Designing a minibinder against a Dyella DUF3828 protein

A methionine stands in a loop of the target, flanked by glycines and close to several acidic residues. Its flexible, oily side chain offers a binder something to cover in an otherwise largely polar neighborhood. The target is a DUF3828 domain-containing protein from Dyella, possibly just one domain of it, and the binder is a helical miniprotein of 65 residues.

Target sequence: MKQQRLEIFGAWLFVASMMFCHGATAQDVEKTDASAENFLRRVYATYKTGSEPPELSSIATPALRDLLHQEQVALDGEMGVLDADPLCNCQDFDIKVQSIHFDHVSDAHASAVVTFTNFGKASKPVELELAKVKGVWRIDDVAGLQGELKKELKSLKKH

Starting binder: MEEHEFVKSLTKAAKYLLKEQKKRIESEEDIEEFVRENFGKYIPSEAILERVVERFAKFAIRGLR

Folding the sequences together gives this model.
Amino acid sequence: MKQQRLEIFGAWLFVASMMFCHGATAQDVEKTDASAENFLRRVYATYKTGSEPPELSSIATPALRDLLHQEQVALDGEMGVLDADPLCNCQDFDIKVQSIHFDHVSDAHASAVVTFTNFGKASKPVELELAKVKGVWRIDDVAGLQGELKKELKSLKKH
Amino acid sequence: MEEHEFVKSLTKAAKYLLKEQKKRIESEEDIEEFVRENFGKYIPSEAILERVVERFAKFAIRGLR
């Protein structure tokens, strides 16, 4: 007998103990680099065997999320562009982040390259674009996925 | 080749072949039948087959889950 049903766990209680008052002493570098880096480290910390990483749409900007939704509607059960999780280019994960390098960082945008191992083996670095939406960092692009989605949607509309 | 890389490669191969055949998949059972029929002799265990099917459904076909 094969059990494929995921049981819905009870109410997931997460005590947001992020009570921080940094406004008086915040540095530009700390505000821009540290907050975007902390976001990425929290995301990649979920990439452990036995954990459930967030679906990309739940941590994406509206622009990326809307493209993912448009693809889902347009394809209606047919194959899309993804065949792996684009944050790791993997289907199974035991990720350790080696470094996060920021090419550009501002108050509202960041460009980063994440270098990591998966199952102890070096993986191709992942290029990310981040944007802050209503004070919260989100993934705006990963490895050119917005471009791939736009190209696919444009092709589908020519029919 | 490590197991997770094998599963990823087989999932990609199955995606390509399914797209070439233009077959519409309506369930995970359809995916399992397709993978077994076309790649079964390359799959060393039922556990690997189940992982390929799960990954195919999760990432390759939108709306099935």

Every structure and outcome here comes from computation, and no affinity has been measured.

The methionine is the target's Met79, and in the starting model the binder's Lys15, Leu18, Lys19, Phe56 and Ile61 gather around it. The binder's first and third helices also reach along the target's Asp83, Ala84, Gln91 and Asp92. Each round mutates the best design so far and is compared with it.

What happens in round 1, when I25V shortens a residue in a binder loop?

Result: The variant is predicted to bind much more weakly, and it is dropped. Ile25 only grazes the target's Gly77, and with valine the model cannot place the binder reliably. So marginal a contact does not explain the loss.

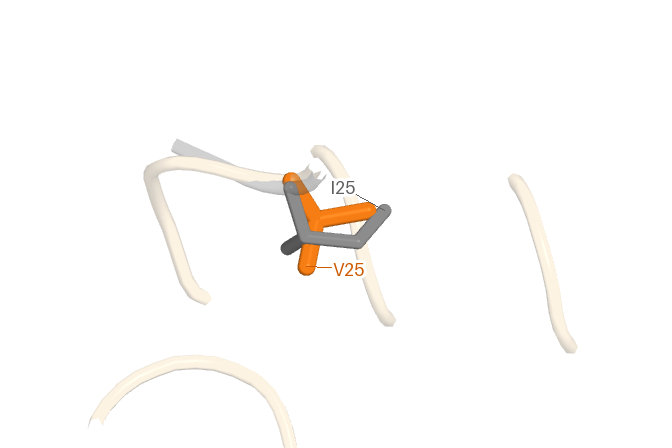
I25V laid onto the earlier design's pose, with the old side chain gray and the new one orange; target residues, blue in the close-ups, are too distant to be drawn here. Throughout, dashed lines are the polar contacts of just the one model drawn; the discussion ignores those that don't recur across predictions.

What does E50R/F59L, a pair in the binder's third helix, do in round 2?

Result: It is predicted to be very harmful and is not kept. Glu50 has no consistent partner, whereas Phe59 lies against the target's Asp83, Ala84, Asp85 and Gln91. The variant has no trustworthy bound structure. Losing the ring is a plausible cause, but the charge reversal at position 50 may contribute.

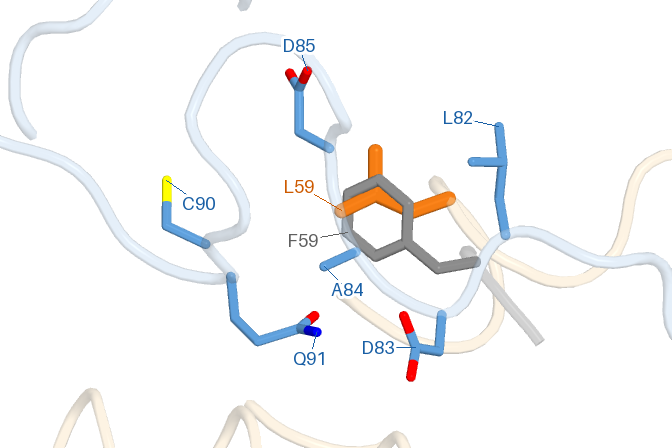
F59L beside the target's Asp83, Ala84, Asp85 and Gln91.

How does the first helix take K8F, a lysine exchanged for an aromatic ring, in round 3?

Result: The design is predicted to bind much more tightly and becomes the best design so far. Lys8 hydrogen-bonds to the backbone of the target's Asn89 and, through its own backbone, to Gln91. Phe8 gives up those bonds to rest against the target's Asp83, Ala84 and Gln91. A rigid ring probably covers this surface better than a mobile, charged chain. Elsewhere, the binder's Lys15 and Arg62 gain hydrogen bonds to the backbone of the target's Leu82 and Glu78, respectively.

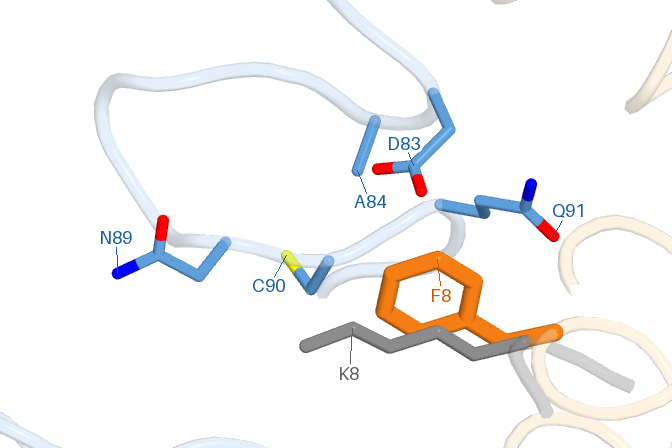
K8F with the target's Asp83, Ala84, Asn89 and Gln91.

Round 4 brings E2L/F8N, at the binder's N-terminus and in its first helix. What follows?

Result: Predicted binding is far weaker, so Glu2 and Phe8 stay. Glu2 merely brushes the target's Phe119, and the variant's placement is too uncertain to read new contacts. Small, polar asparagine probably cannot replace the ring over the target's Ala84 and Gln91, though the two mutations are not separated.

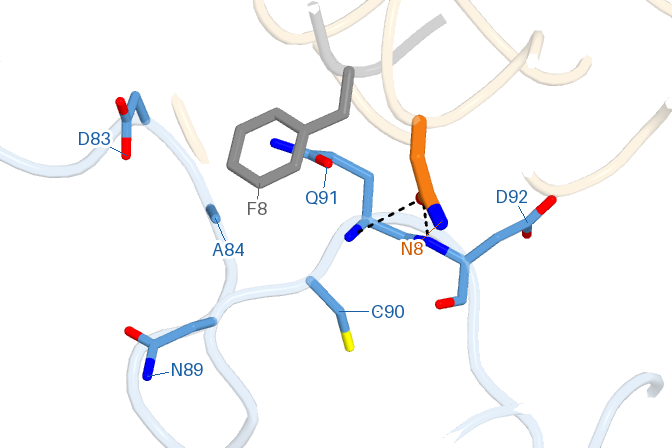
F8N near the target's Asp83, Ala84 and Gln91.

And F8L/K12E, one helical turn apart, in round 5?

Result: This pair is predicted to do serious harm and is discarded. Again no dependable complex emerges. Leucine lacks the flat face of Phe8, and glutamate puts a negative charge where Lys12 skims the target's acidic Asp83. Either could be responsible.

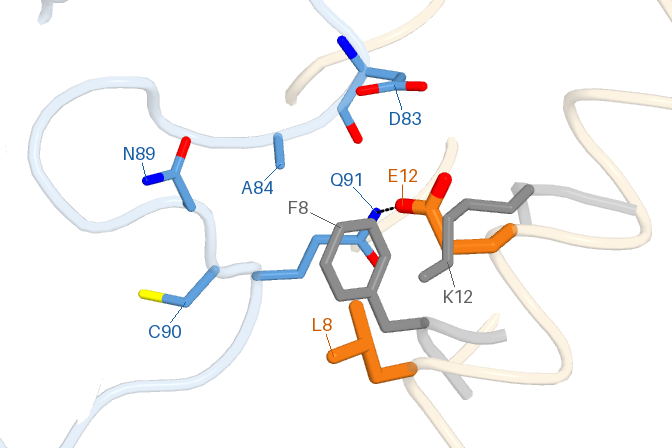
F8L/K12E with the target's Asp83, Ala84 and Gln91.

In round 6, what comes of F59K, which puts a positive charge in the third helix?

Result: The variant is predicted to bind far more weakly, and Phe59 remains. Lysine might seem a natural partner for the target's Asp83 and Asp85, yet the model finds no convincing way to dock it. The ring's coverage of this patch appears to be worth more than a complementary charge.

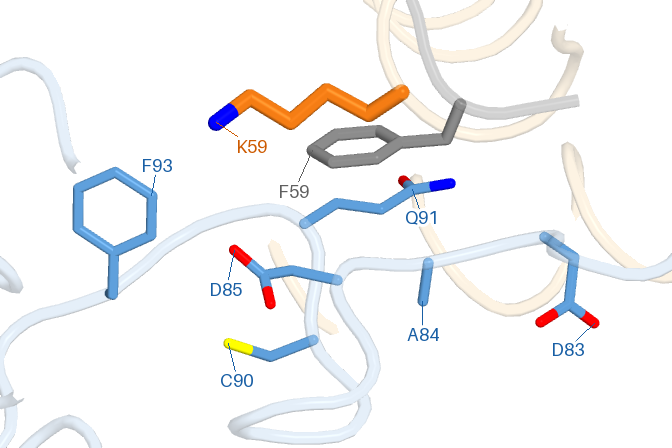
F59K beside the target's Asp83, Ala84, Asp85 and Gln91.

Round 7 places smaller polar residues in the first helix and the following loop with F8S/R24N. How does it fare?

Result: It is predicted to be strongly harmful and is set aside. Ser8 hydrogen-bonds to the target's Gln91 but leaves the ring's other contacts unfilled. Arg24 bonds to the backbone of the target's Asp76, whereas Asn24 hardly reaches Glu78. The binder shifts, and its Arg62 loses backbone hydrogen bonds to the target's Gly77 and Glu78.

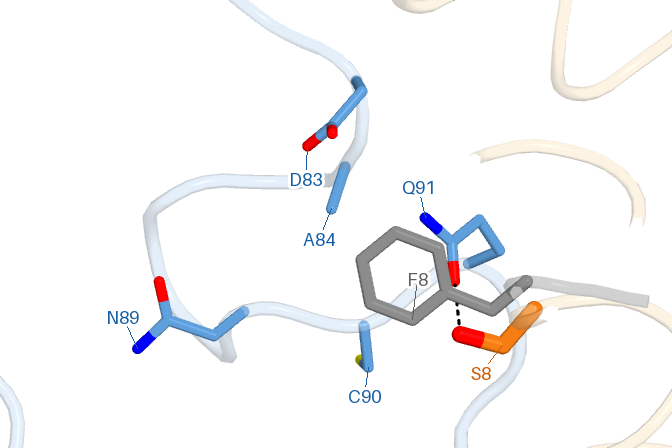
F8S with the target's Asp83, Ala84 and Gln91.

What if round 8 trims a third-helix side chain to a methyl group, with F59A?

Result: Binding is predicted to weaken greatly, so the mutation is not adopted. Where Phe59 covers the target from Asp83 to Asp85 and at Gln91, alanine makes only glancing contact with Leu82, Asp83 and Gln91. The binder's neighboring Ala60 also loses its backbone hydrogen bond to the target's Gly80, suggesting that the ring helps seat the end of this helix.

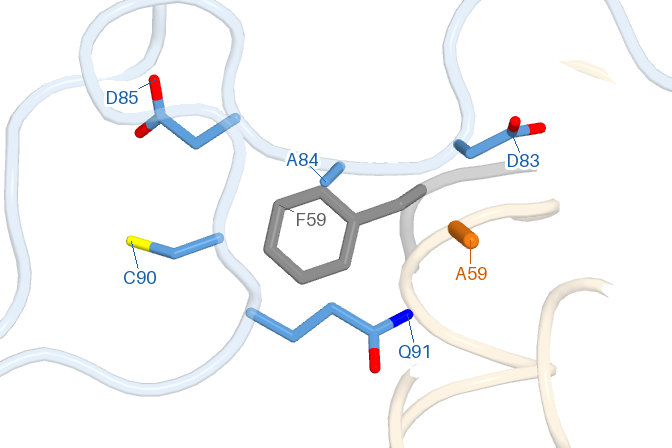
F59A near the target's Asp83, Ala84, Asp85 and Gln91.

What do larger aromatics in the first helix, F8W/L18Y, bring in round 9?

Result: The pair is predicted to bind much more weakly and goes no further. Trp8 hydrogen-bonds to the target's Asp83 and touches Ala84, Asn89, Cys90 and Gln91, while Tyr18 meets Met79 as leucine does. However, the binder's Arg55 loses its bond to the target's Gln91 backbone, and Arg62 loosens against Glu71 and Leu75. The added bulk at either position may disturb the wider fit.

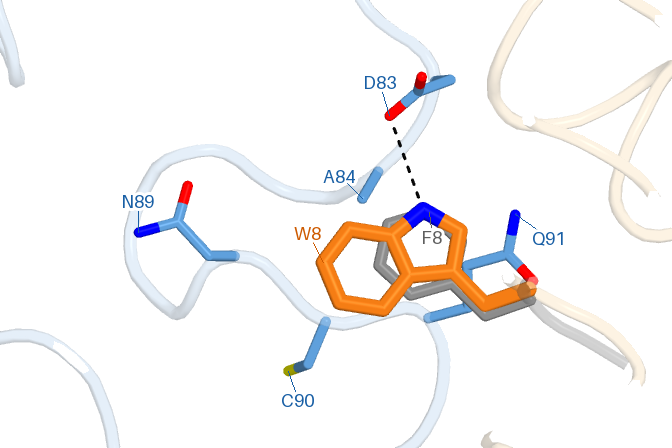
F8W with the target's Asp83, Ala84, Asn89, Cys90 and Gln91.

Round 10 swaps one basic residue for another in the binder's C-terminal tail. What is the effect of R62K?

Result: It is predicted to be harmless but offers no clear gain, so Arg62 stays. Lysine preserves the salt bridge to the target's Glu71, the contacts with Gln72, Leu75 and Gly80, and the backbone bonds to Gly77 and Glu78. Arginine's hydrogen bond to the target's Leu68 backbone disappears, evidently at little cost.

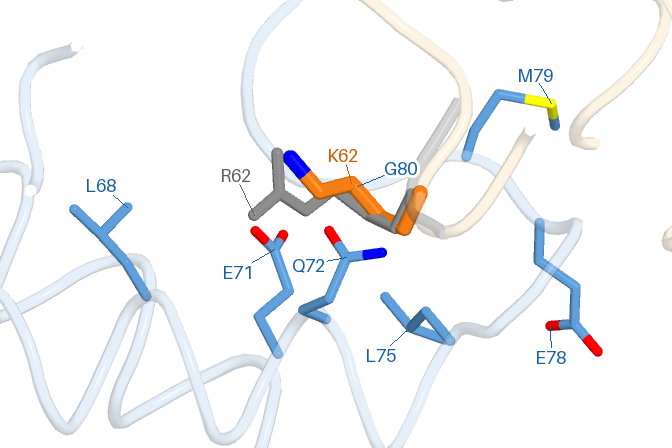
R62K among the target's Leu68, Glu71, Gln72 and Leu75.

How does F8V, a branched hydrophobic residue in the first helix, perform in round 11?

Result: Much weaker binding is predicted, and Phe8 is retained. Valine reaches the target's Gln91 but not Asp83 or Ala84, and the binder's Arg55 loses its bond to the Gln91 backbone. Since this mutation comes alone, it suggests that being hydrophobic is not enough here. Reach and shape probably count too, and valine is also less comfortable in a helix.

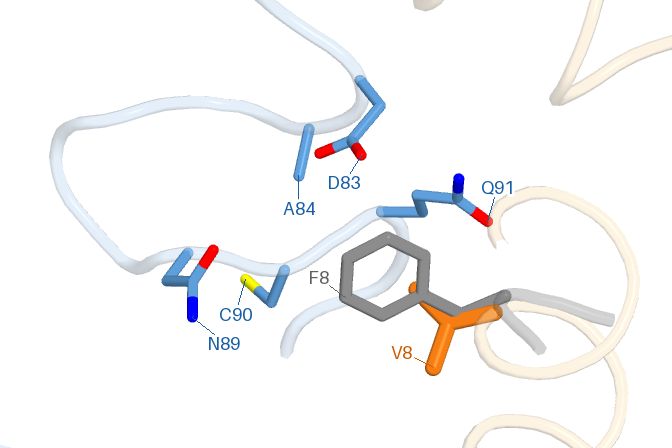
F8V near the target's Asp83, Ala84 and Gln91.

What about R55W, a new ring in the third helix, in round 12?

Result: The mutation is predicted to be very harmful and is left behind. Arg55 forms a salt bridge with the target's Asp92 and a hydrogen bond to the Gln91 backbone. Tryptophan still leans on Gln91 but makes neither bond, and the binder's Arg62 also loses its salt bridge to the target's Glu71. Position 55 seems to need polar pairing more than bulk.

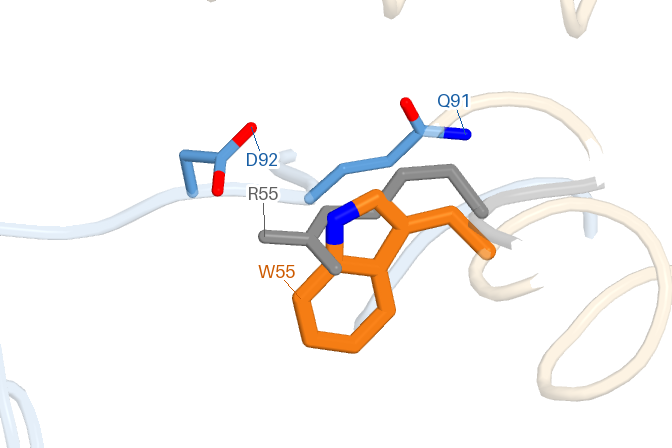
R55W with the target's Gln91 and Asp92.

Round 13 combines E2D/F59N, at the N-terminus and in the third helix. Where does that lead?

Result: The variant is predicted to bind more weakly and is not carried forward. Asp2 turns a faint contact with the target's Phe119 into a salt bridge with Lys121. Asn59 keeps the ring's contacts with the target's Asp83 and Ala84 but loses Asp85 and Gln91. The new bridge may cushion the loss, which is milder than with alanine or lysine at position 59.

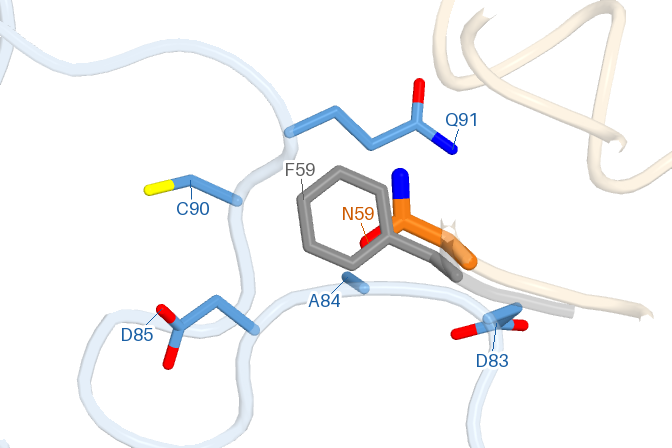
F59N beside the target's Asp83, Ala84, Asp85 and Gln91.

What does round 14 show for H4L/A60T, in the first helix and at the end of the third?

Result: These mutations are predicted to be harmful together, and neither is kept. Leu4 touches the target's Asp92 and Phe119 just as histidine does. Thr60 retains alanine's backbone bond to the target's Gly80 and adds contact with Met79. The cost may lie elsewhere, since the binder's Arg55 and Arg62 lose bonds to the target's Gln91 and Glu71, respectively.

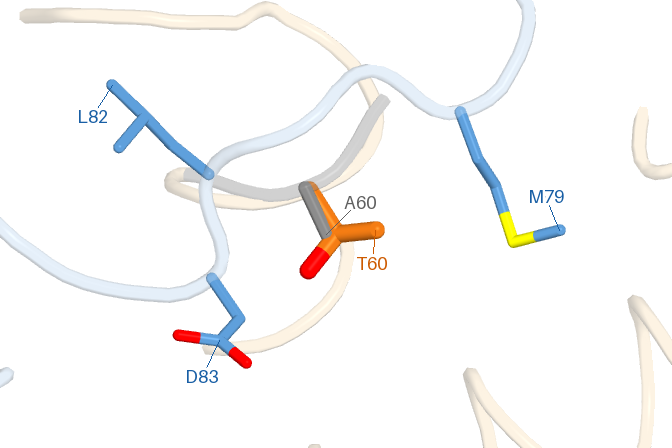
A60T with the target's Met79, Leu82 and Asp83.

In round 15, how does K19R/K58P, with one mutation in each of those helices, turn out?

Result: It is predicted to bind far more weakly and is dropped. Lys19 lies along the target's Met79, Lys58 has no regular partner, and the variant yields no reliable complex. Proline is the likelier culprit, since it disrupts helical hydrogen bonding right beside the binder's Phe59, but arginine is not tested alone.

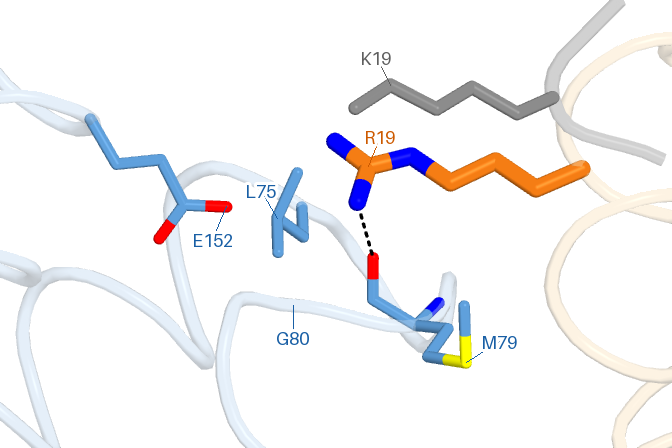
K19R near the target's Leu75, Met79 and Gly80.

Round 16 alters the loop after the first helix and the end of the third with R24K/A60V. What is the outcome?

Result: The pair is predicted to be helpful, and both mutations enter the best design so far. Lys24 trades arginine's bond to the target's Asp76 backbone for a salt bridge with Glu78. Val60 nestles against the target's Met79 and Asp83, where alanine offers a backbone bond to Gly80. Charge pairing and added nonpolar contact could each contribute, apparently outweighing some lost contacts at the binder's Arg62.

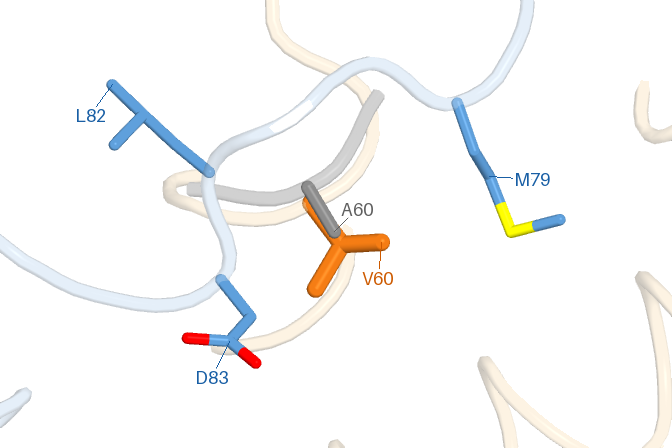
A60V with the target's Met79, Leu82 and Asp83.

What happens when round 17 changes two binder loop residues with I25V/I61Q?

Result: This design is predicted to bind more tightly and takes over as the best design so far. Ile61 by now only skims the target's Gly77, Glu78 and Met79. Gln61 hydrogen-bonds to the Gly77 backbone and lies against the other two, a sensible role for an amide beside an exposed loop. Val25 gives up isoleucine's faint touch on Gly77, and the binder's Arg62 loses its salt bridge to the target's Glu71. Given round 1, glutamine is the likelier source of the gain, but the background has changed, and the effect of I25V may depend on it.

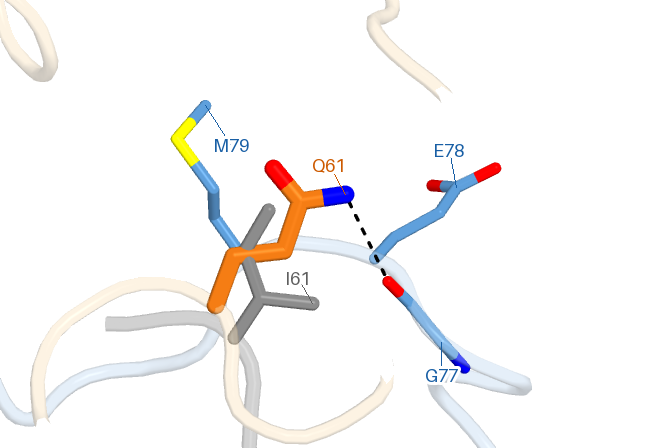
I61Q with the target's Gly77, Glu78 and Met79.

How does the first helix respond to F8L/T11Q in round 18?

Result: Weaker binding is predicted, so Phe8 and Thr11 remain. Gln11 keeps threonine's hydrogen bond to the target's Gln91 and adds one to the Asp83 backbone. Leu8 touches the target's Cys90 and Gln91 but abandons Asp83 and Ala84. The binder shifts, and its Lys24 switches from the target's Glu78 to Asp76. The extra bond apparently does not make up for the altered fit.

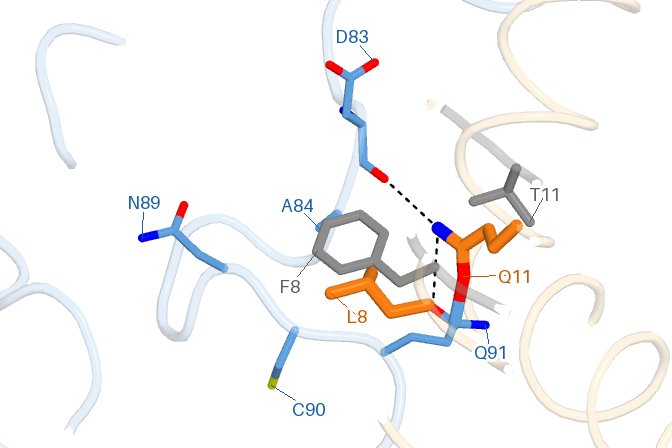
F8L/T11Q with the target's Asp83, Ala84, Cys90 and Gln91.

The best design overall is that of round 17, carrying K8F/R24K/I25V/A60V/I61Q. It is predicted to bind much more tightly than the start, with a confidently modelled interface.

Final binder: MEEHEFVFSLTKAAKYLLKEQKKKVESEEDIEEFVRENFGKYIPSEAILERVVERFAKFVQRGLR

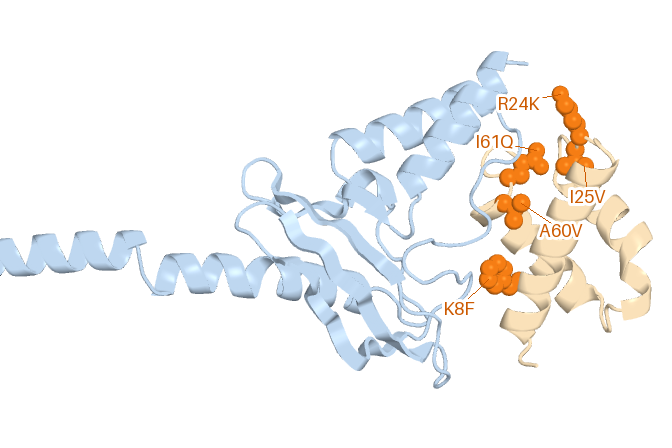
The whole final complex, with the target pale blue, the binder pale orange and side chains that differ from the start as orange spheres.

So what does this target want from a binder? The predictions favor phenylalanine at binder positions 8 and 59, covering the surface around the target's Ala84 and Gln91. Every variant that replaces either ring is predicted to bind more weakly, though many carry a second mutation. They also favor arginine at binder position 55, which joins Arg51 in pairing with the target's Asp92.

Around the target's Met79, the favored design supplies nonpolar surface from Leu18, Phe56, Val60 and the stems of Lys15 and Lys19. Beside them, the binder's Lys24 pairs with the target's Glu78, and its Gln61 bonds to the Gly77 backbone, although the evidence for positions 24, 60 and 61 comes from paired mutations. Binder position 62 accepts either arginine or lysine where tested.

The predictions argue against small or charged replacements for the two rings, against tryptophan at position 55, and probably against proline in the third helix. They also discourage chasing a new hydrogen bond at the expense of the fit around the target's Ala84 and Gln91.